# Fitting a nanobody to a helical patch on an A/B barrel

How does a binder grip a surface built largely of small side chains? The site considered here, on the stress responsive A/B barrel domain from Paracoccus, poses that problem. Its helices display alanine, serine and proline among leucines, histidines and charged residues, and nearby strands add valine and isoleucine. A binder has to fit the nonpolar parts closely while leaving polar groups with partners or water.

Target sequence: MLRHIVMFNLKDGVARDDPRVDKAVRMIAALPDQIDSVVEAELGWDTSRKPHSLDYATLWKFHDAEGLARYSAHPAHLAVLEATRDIFDAKIADYLLTE

Starting nanobody: QVQLVESGGGLVQAGGSLRLSCTASGYDFSKLTMAWYRQAPGKERELVAAIFTDGATDYADSVKGRFTISRDNTKNTVSLQMDSLKPEDTAVYYCNAVLVEYWDTDVDQFWGQGTQVTVSS

In silico complex, binder last:
Amino acid sequence: MLRHIVMFNLKDGVARDDPRVDKAVRMIAALPDQIDSVVEAELGWDTSRKPHSLDYATLWKFHDAEGLARYSAHPAHLAVLEATRDIFDAKIADYLLTE
Amino acid sequence: QVQLVESGGGLVQAGGSLRLSCTASGYDFSKLTMAWYRQAPGKERELVAAIFTDGATDYADSVKGRFTISRDNTKNTVSLQMDSLKPEDTAVYYCNAVLVEYWDTDVDQFWGQGTQVTVSS
């Protein structure tokens, strides 16, 4: 099993209530239904609002690196990359699970 | 760099068929996710069909049941069989290749020059 974590910050000048943000988050939330290599997904806005907090967190699970590669190359995910590039900065972590 | 060359476009009457082909070079084809996109005048480019490295496929709703994507890794080709063509399928069709490495989340995309498909009523 492979864990894929993407943490987002809103770019400078982008408000939380920007319609582009709502659209992008809805597109991200739809990915598990569109991409069959996604085993699990968990998504959420930060509630702590501390100085070191990120804004939006996504947690994904795949069977293996091939499943992650298919997700990454999937047209629905490519559309998410397009929708997010002007509104979010992203940081990513990937690691193997013992399963 | 991955290079993509499309062929098979042309003029066809509604209800007819065309087969598009795209040949890839410059990388191990078996590692490329291949897709067809189309762009009609005044519209944004949209996905038509994708075929992944494991052979799984995905189709736009507007073409399901009419179009079939396939790949031949021995000839480095991806094909799109387009049946029951409609005037609204008229567009420039682009071959697309996507490269994702095992531990790399960067996605490289490569595009062909496009081939025109015109469906007359």

Residues are numbered sequentially along each chain, without an antibody numbering scheme. Each variant is made from the working design, the best so far, and compared with it. All structures and binding effects here are computed rather than measured, so they may be mistaken.

## 1. F52Y and D54W

In the nanobody's second binding loop, CDR2, Phe52 rests against target Arg70, His74 and Pro75, while Asp54 forms a salt bridge with that arginine. Computed binding goes down with these replacements, and the starting design stays.

The variant cannot be placed reliably on the target, so its contacts are unknown. Tryptophan cannot supply aspartate's negative charge, which makes loss of the salt bridge a plausible cause.

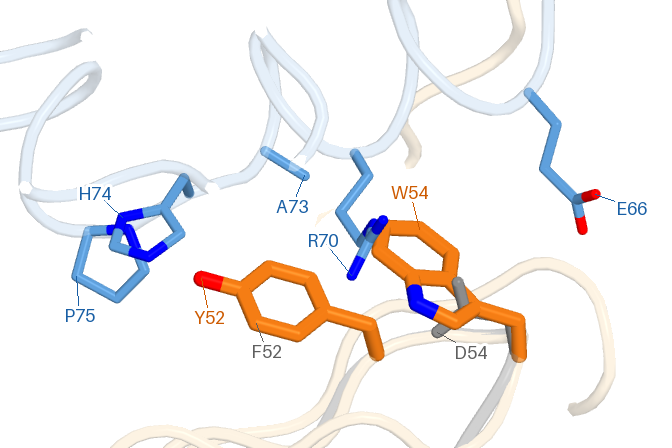
F52Y and D54W laid onto the earlier design's pose, with old side chains in gray, new ones in orange, and target residues including Arg70, His74 and Pro75 in blue. Each close-up shows one of several predicted models, with close polar atoms joined by dashes; only those that persist from model to model count as bonds in the text.

## 2. F52R and A56V

Binder Phe52 and Ala56, both touching target Arg70, become arginine and valine. The pair is predicted to destabilize the complex and is dropped.

No dependable binding geometry emerges. An arginine facing target Arg70 might repel it, although valine's contribution cannot be separated out.

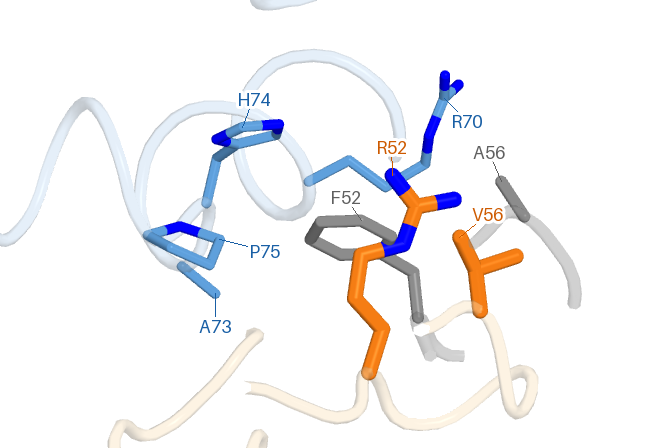
F52R and A56V beside target Arg70, Ala73, His74 and Pro75.

## 3. A50M and V98Q

Binder Ala50 in CDR2 meets target Pro75, and Val98 in CDR3 meets target Ala73. With longer side chains at both positions, the nanobody is less likely to bind, by the model.

Its placement is uncertain. Glutamine may bring a polar amide into a nonpolar contact, or methionine may fit poorly. Neither is kept.

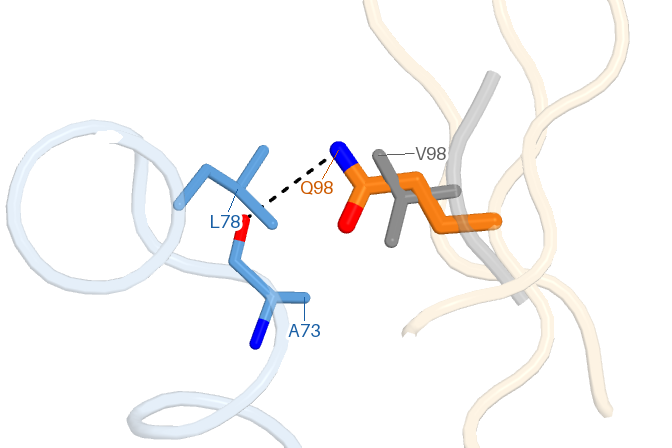
V98Q with target Ala73 and Leu78.

## 4. T33E and F52W

Thr33, in the binder's CDR1, lies against target Ala73. It becomes glutamate, while the Phe52 ring beside target Arg70, His74 and Pro75 grows into tryptophan. The combination is predicted to be deleterious and is set aside.

Without a trustworthy structure, the reasons are conjecture: alanine offers no partner for a charge, and tryptophan's double ring may need too much room.

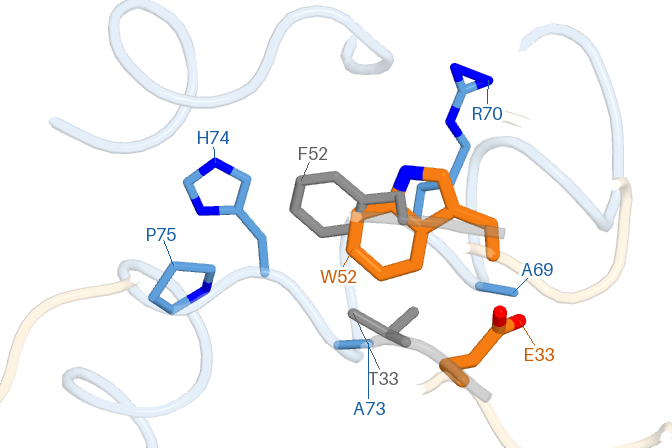
T33E and F52W near target Ala69, Arg70, Ala73 and His74.

## 5. D58Y and V100M

Binder Asp58 hydrogen-bonds to target His74, and Val100 in CDR3 covers target Ala69, Ser72 and Ala73. Putting tyrosine and methionine in their places lowers computed binding, so the working design is unchanged.

The model settles on no clear arrangement. Shape could be at fault, since a broad ring or long chain may sit awkwardly so near the target's backbone.

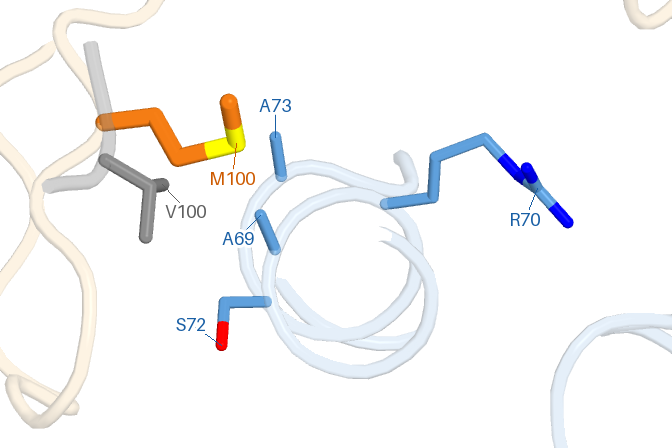
V100M opposite target Ala69, Ser72 and Ala73.

## 6. F52Q and V107M

Glutamine replaces binder Phe52 at its contact with target Arg70, His74 and Pro75. Methionine replaces CDR3 Val107, which touches target Ser72. By the model, this variant is less likely to bind, and it is discarded.

The new contacts cannot be read with confidence. Exchanging a rigid ring for a flexible amide plausibly sacrifices packing, though methionine may share the blame.

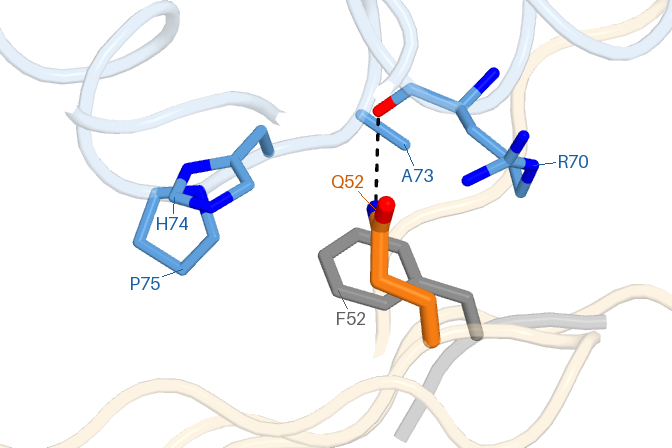
F52Q with target Arg70, Ala73, His74 and Pro75.

## 7. F52R and Q109R

Arginine again replaces binder Phe52 next to target Arg70, and also CDR3 Gln109, which only grazes target Leu78. These replacements are predicted to destabilize the complex, leaving the starting design in place.

The bound geometry is unresolved. Both variants carrying Arg52 fare poorly, which fits repulsion from target Arg70, but neither tests it alone.

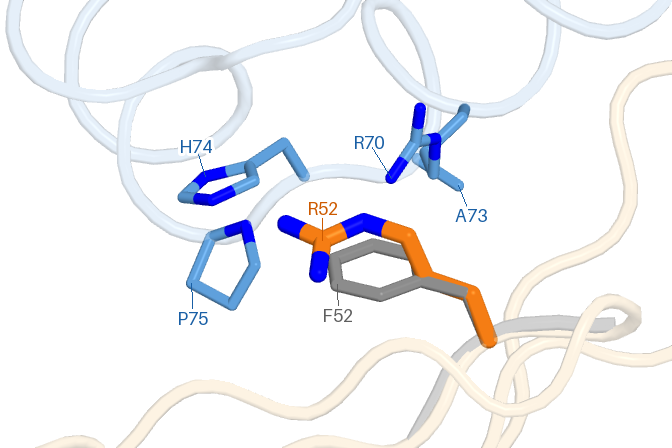
F52R laid onto the earlier design's pose, near target Arg70, His74 and Pro75.

## 8. E101L and T105I

In the binder's CDR3, Glu101 has no consistent target contact, whereas Thr105 touches Ile92 on a target strand. Computed binding goes up with the two replacements, and this variant becomes the working design.

Ile105 still meets target Ile92, and Leu101 finds no steady partner. Elsewhere, binder Phe52 trades target Pro75 for Ala73, and binder Gln109 settles against target Leu78. A fully nonpolar side chain probably suits Ile92 better than threonine does, although Leu101 could help indirectly through the loop's shape.

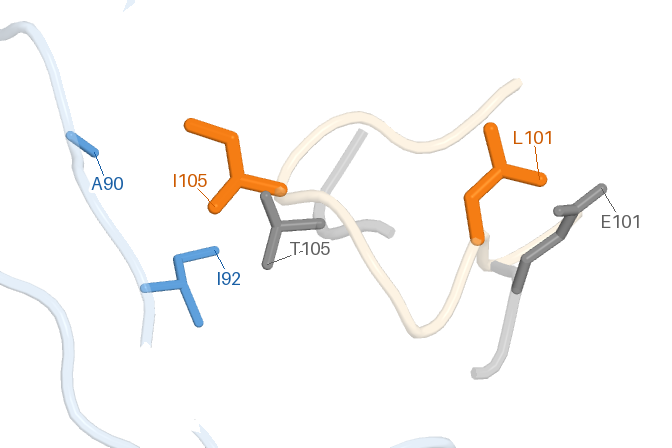
T105I and E101L near target Ala90 and Ile92, with the old binder laid onto the new pose.

## 9. F52L and Y102F

Binder Phe52 now contacts target Arg70, Ala73 and His74, while Tyr102 in CDR3 just brushes target Ala65. Leucine and phenylalanine here are predicted to be deleterious together and are not kept.

Leu52 reaches only Arg70, Phe102 has no lasting contact, and binder Ala56 loses its contact with Arg70. The thinner CDR2 packing suggests that position 52 needs the breadth of a ring as well as nonpolar character.

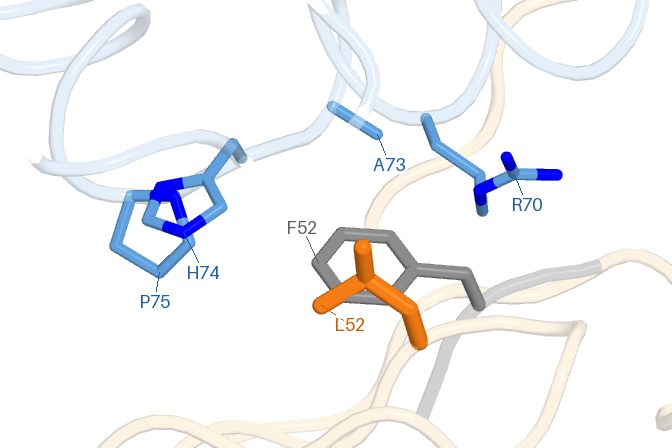
F52L beside target Arg70, Ala73, His74 and Pro75.

## 10. Y102D and I105V

Binder Tyr102, at the fringe of target Ala65, becomes aspartate, and Ile105, against target Ile92, shortens to valine. The change is predicted to be neutral, so the working design retains Tyr102 and Ile105.

Val105 preserves the Ile92 contact, while Asp102 makes no steady one. The simplest reading is that either branched hydrocarbon serves at 105 and that position 102 contributes little.

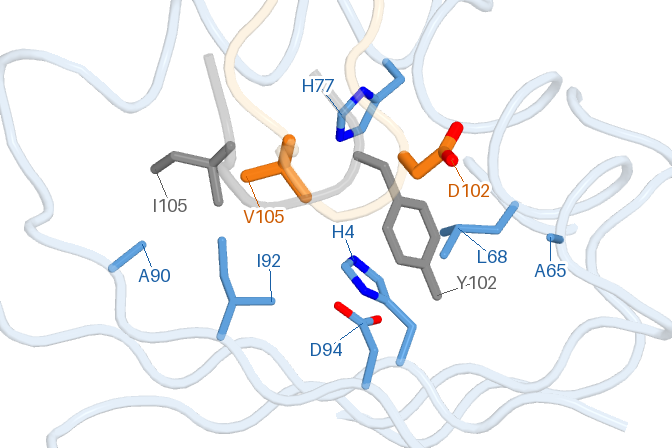
I105V and Y102D with target residues including Ala65 and Ile92.

## 11. V98K and Q109G

Binder Val98 sits against target Ala73 and Leu78, and binder Gln109 also leans on that leucine. With lysine and glycine in their places, computed binding goes down sharply, and the variant is discarded.

No reliable complex is found. Lysine probably pushes a charge into a nonpolar patch, while glycine removes the other side chain covering it and may loosen the loop.

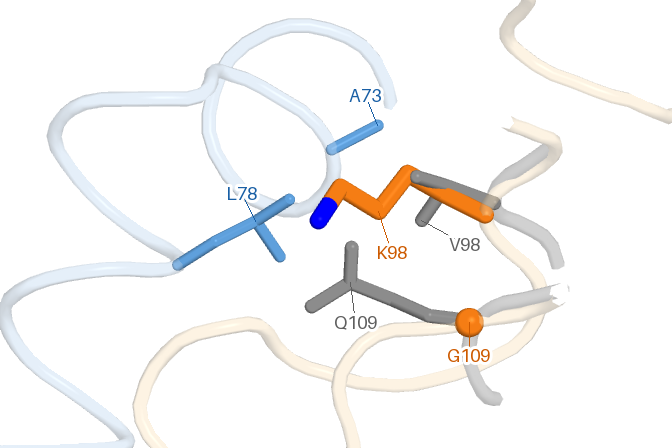
V98K and Q109G laid onto the earlier design's pose, beside target Ala73 and Leu78.

## 12. F52N and V107T

Binder Phe52 spans target Arg70, Ala73 and His74, and binder Val107 now lies against target Leu78 and Leu81. Making both polar is predicted to destabilize the complex greatly, so neither replacement is kept.

The model cannot position this variant with confidence. Threonine has nearly valine's shape, but leucines cannot hydrogen-bond to its hydroxyl, and asparagine covers less than a phenyl ring. Two packing sites may therefore suffer at once.

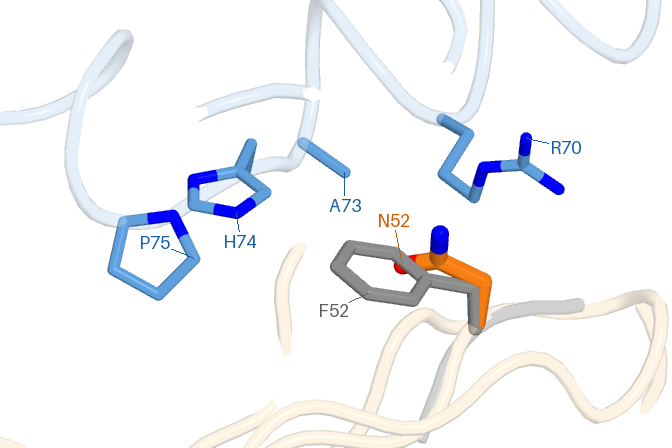
F52N laid onto the earlier design's pose, near target Arg70, Ala73 and His74.

## 13. A50L and A56I

Two CDR2 alanines grow: Ala50, which now scarcely reaches target Pro75, and Ala56, which touches target Arg70. The pair is predicted to be beneficial, and both replacements enter the working design.

Leu50 rests on Pro75 and Ile56 on Arg70, whose carbon stem offers nonpolar surface. The larger side chains likely fill space left by the alanines, apparently outweighing the loss of the hydrogen bond between binder Asp58 and target His74.

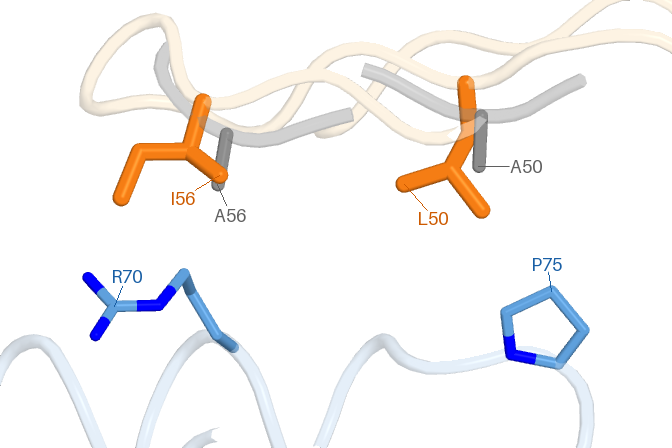
A50L and A56I with target Pro75 and Arg70.

## 14. T33Y and L50E

Binder Thr33, against target Ala73, becomes tyrosine, and the newly installed Leu50, against target Pro75, becomes glutamate. The result is far less likely to bind, by the model, and the working design stands.

There is no credible structure to inspect. Glutamate would presumably shed water beside the proline without gaining a partner, and tyrosine may be too large for threonine's space.

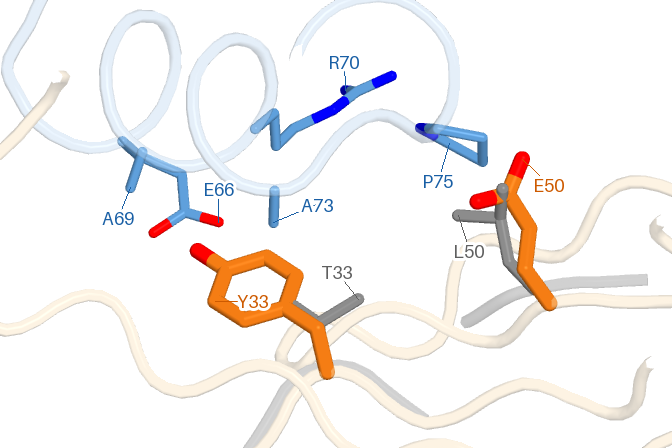
T33Y and L50E near target Arg70, Ala73 and Pro75.

## 15. W103P and D104G

In CDR3, Trp103 makes only glancing contact with target Asp94, while Asp104 hydrogen-bonds to target His4 and touches target Ile92. Proline and glycine are predicted to stabilize the complex, and both are carried forward.

Pro103 nestles against target Leu68, and the Gly104 backbone hydrogen-bonds to target Ser72 and His77. Proline restricts a backbone, whereas glycine permits unusual bends, so together they may shape a turn that fits the target more closely. Smaller side chains can thus open up new contacts.

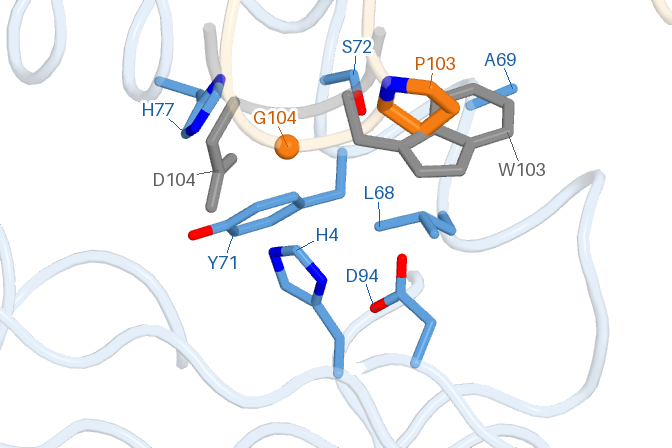
W103P and D104G among target His4, Leu68, Ser72, His77 and Asp94.

## 16. F52Y and D108E

Binder Phe52, on target Arg70, Ala73 and His74, gains a hydroxyl. Asp108 in CDR3, which has no regular target partner, lengthens to glutamate. Computed binding stays about level, and the working design is retained.

Tyr52 keeps the Arg70 and Ala73 contacts but not His74, and Glu108 remains unengaged. Tyrosine seems tolerated, which points to D54W as the trouble in variant 1, although the surrounding design has since changed.

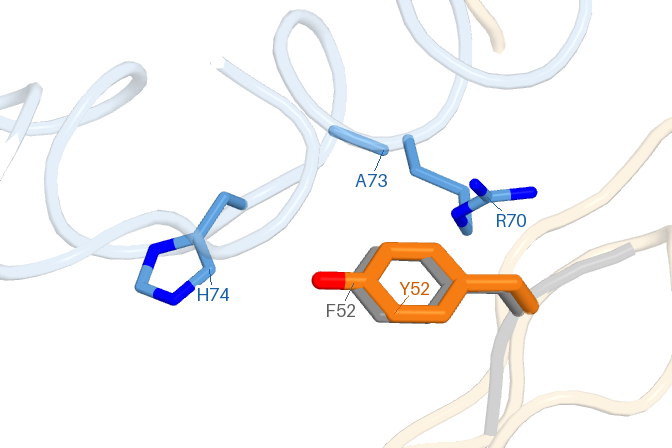
F52Y beside target Arg70, Ala73 and His74.

## 17. D58L and V100I

Binder Asp58, now without its hydrogen bond, only skims target His74, while binder Val100 touches target Ser72 and Ala73. Leucine and isoleucine raise computed binding, and both are adopted.

Leu58 lies against His74, and Ile100 reaches target Ala69 as well as Ser72 and Ala73. Exchanging an underused charge for packing and modestly extending a branched side chain could each contribute. The contrast with tyrosine and methionine in variant 5 suggests that shape matters, though that variant has a different background.

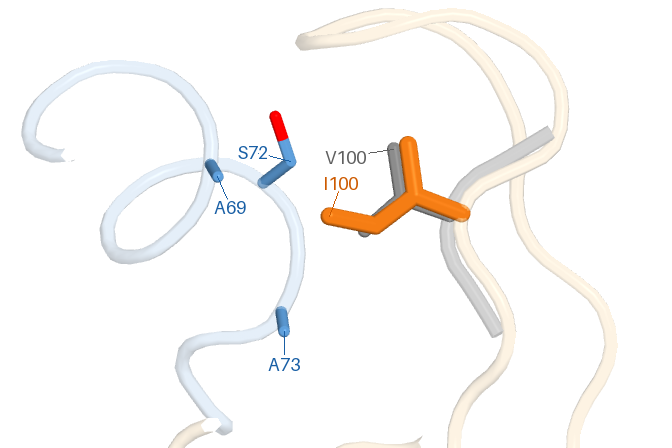
V100I opposite target Ala69, Ser72 and Ala73.

## The resulting design

Variant 17 is the best overall, carrying A50L, A56I, D58L, V100I, E101L, W103P, D104G and T105I. By the model, it is far more likely to bind than the starting nanobody, and its interface is predicted with confidence.

Final sequence: QVQLVESGGGLVQAGGSLRLSCTASGYDFSKLTMAWYRQAPGKERELVALIFTDGITLYADSVKGRFTISRDNTKNTVSLQMDSLKPEDTAVYYCNAVLILYPGIDVDQFWGQGTQVTVSS

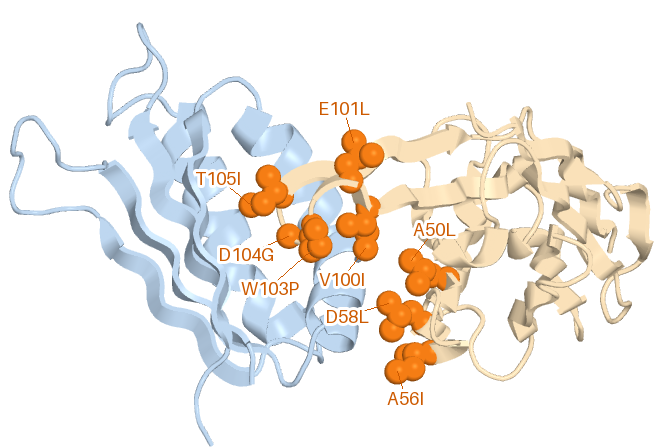
The whole final complex, with the target in pale blue, the binder in pale orange, and side chains that differ from the start as orange spheres.

## What this target wants from a binder

Because the replacements come in pairs, preferences at single positions are inferences. In CDR2, the predictions favor phenylalanine or tyrosine at 52 over target Arg70 and Ala73, with Asp54 retained for its salt bridge to Arg70. Around them, branched nonpolar side chains at binder positions 50, 56 and 58 cover target Pro75, Arg70 and His74, respectively. Framework Leu47 also meets Pro75, and compact Thr33 in CDR1 meets Ala73.

In CDR3, the predictions again favor branched hydrocarbons: Val98 on target Ala73 and Leu78; Ile100 on target Ala69, Ser72 and Ala73; isoleucine or valine at 105 on target Ile92; and Val107 on target Leu78 and Leu81. Binder Gln109 adds cover for Leu78, while Pro103 and Gly104 supply packing on target Leu68 and backbone hydrogen bonds to target Ser72 and His77. Binder positions 102 and 108 appear more permissive.

The predictions argue against charged or polar side chains at binder positions 50, 98 and 107, against bulk or charge at 33, and against an oversized or nonaromatic residue at 52. They favor close nonpolar packing, with charge placed where the target offers a partner.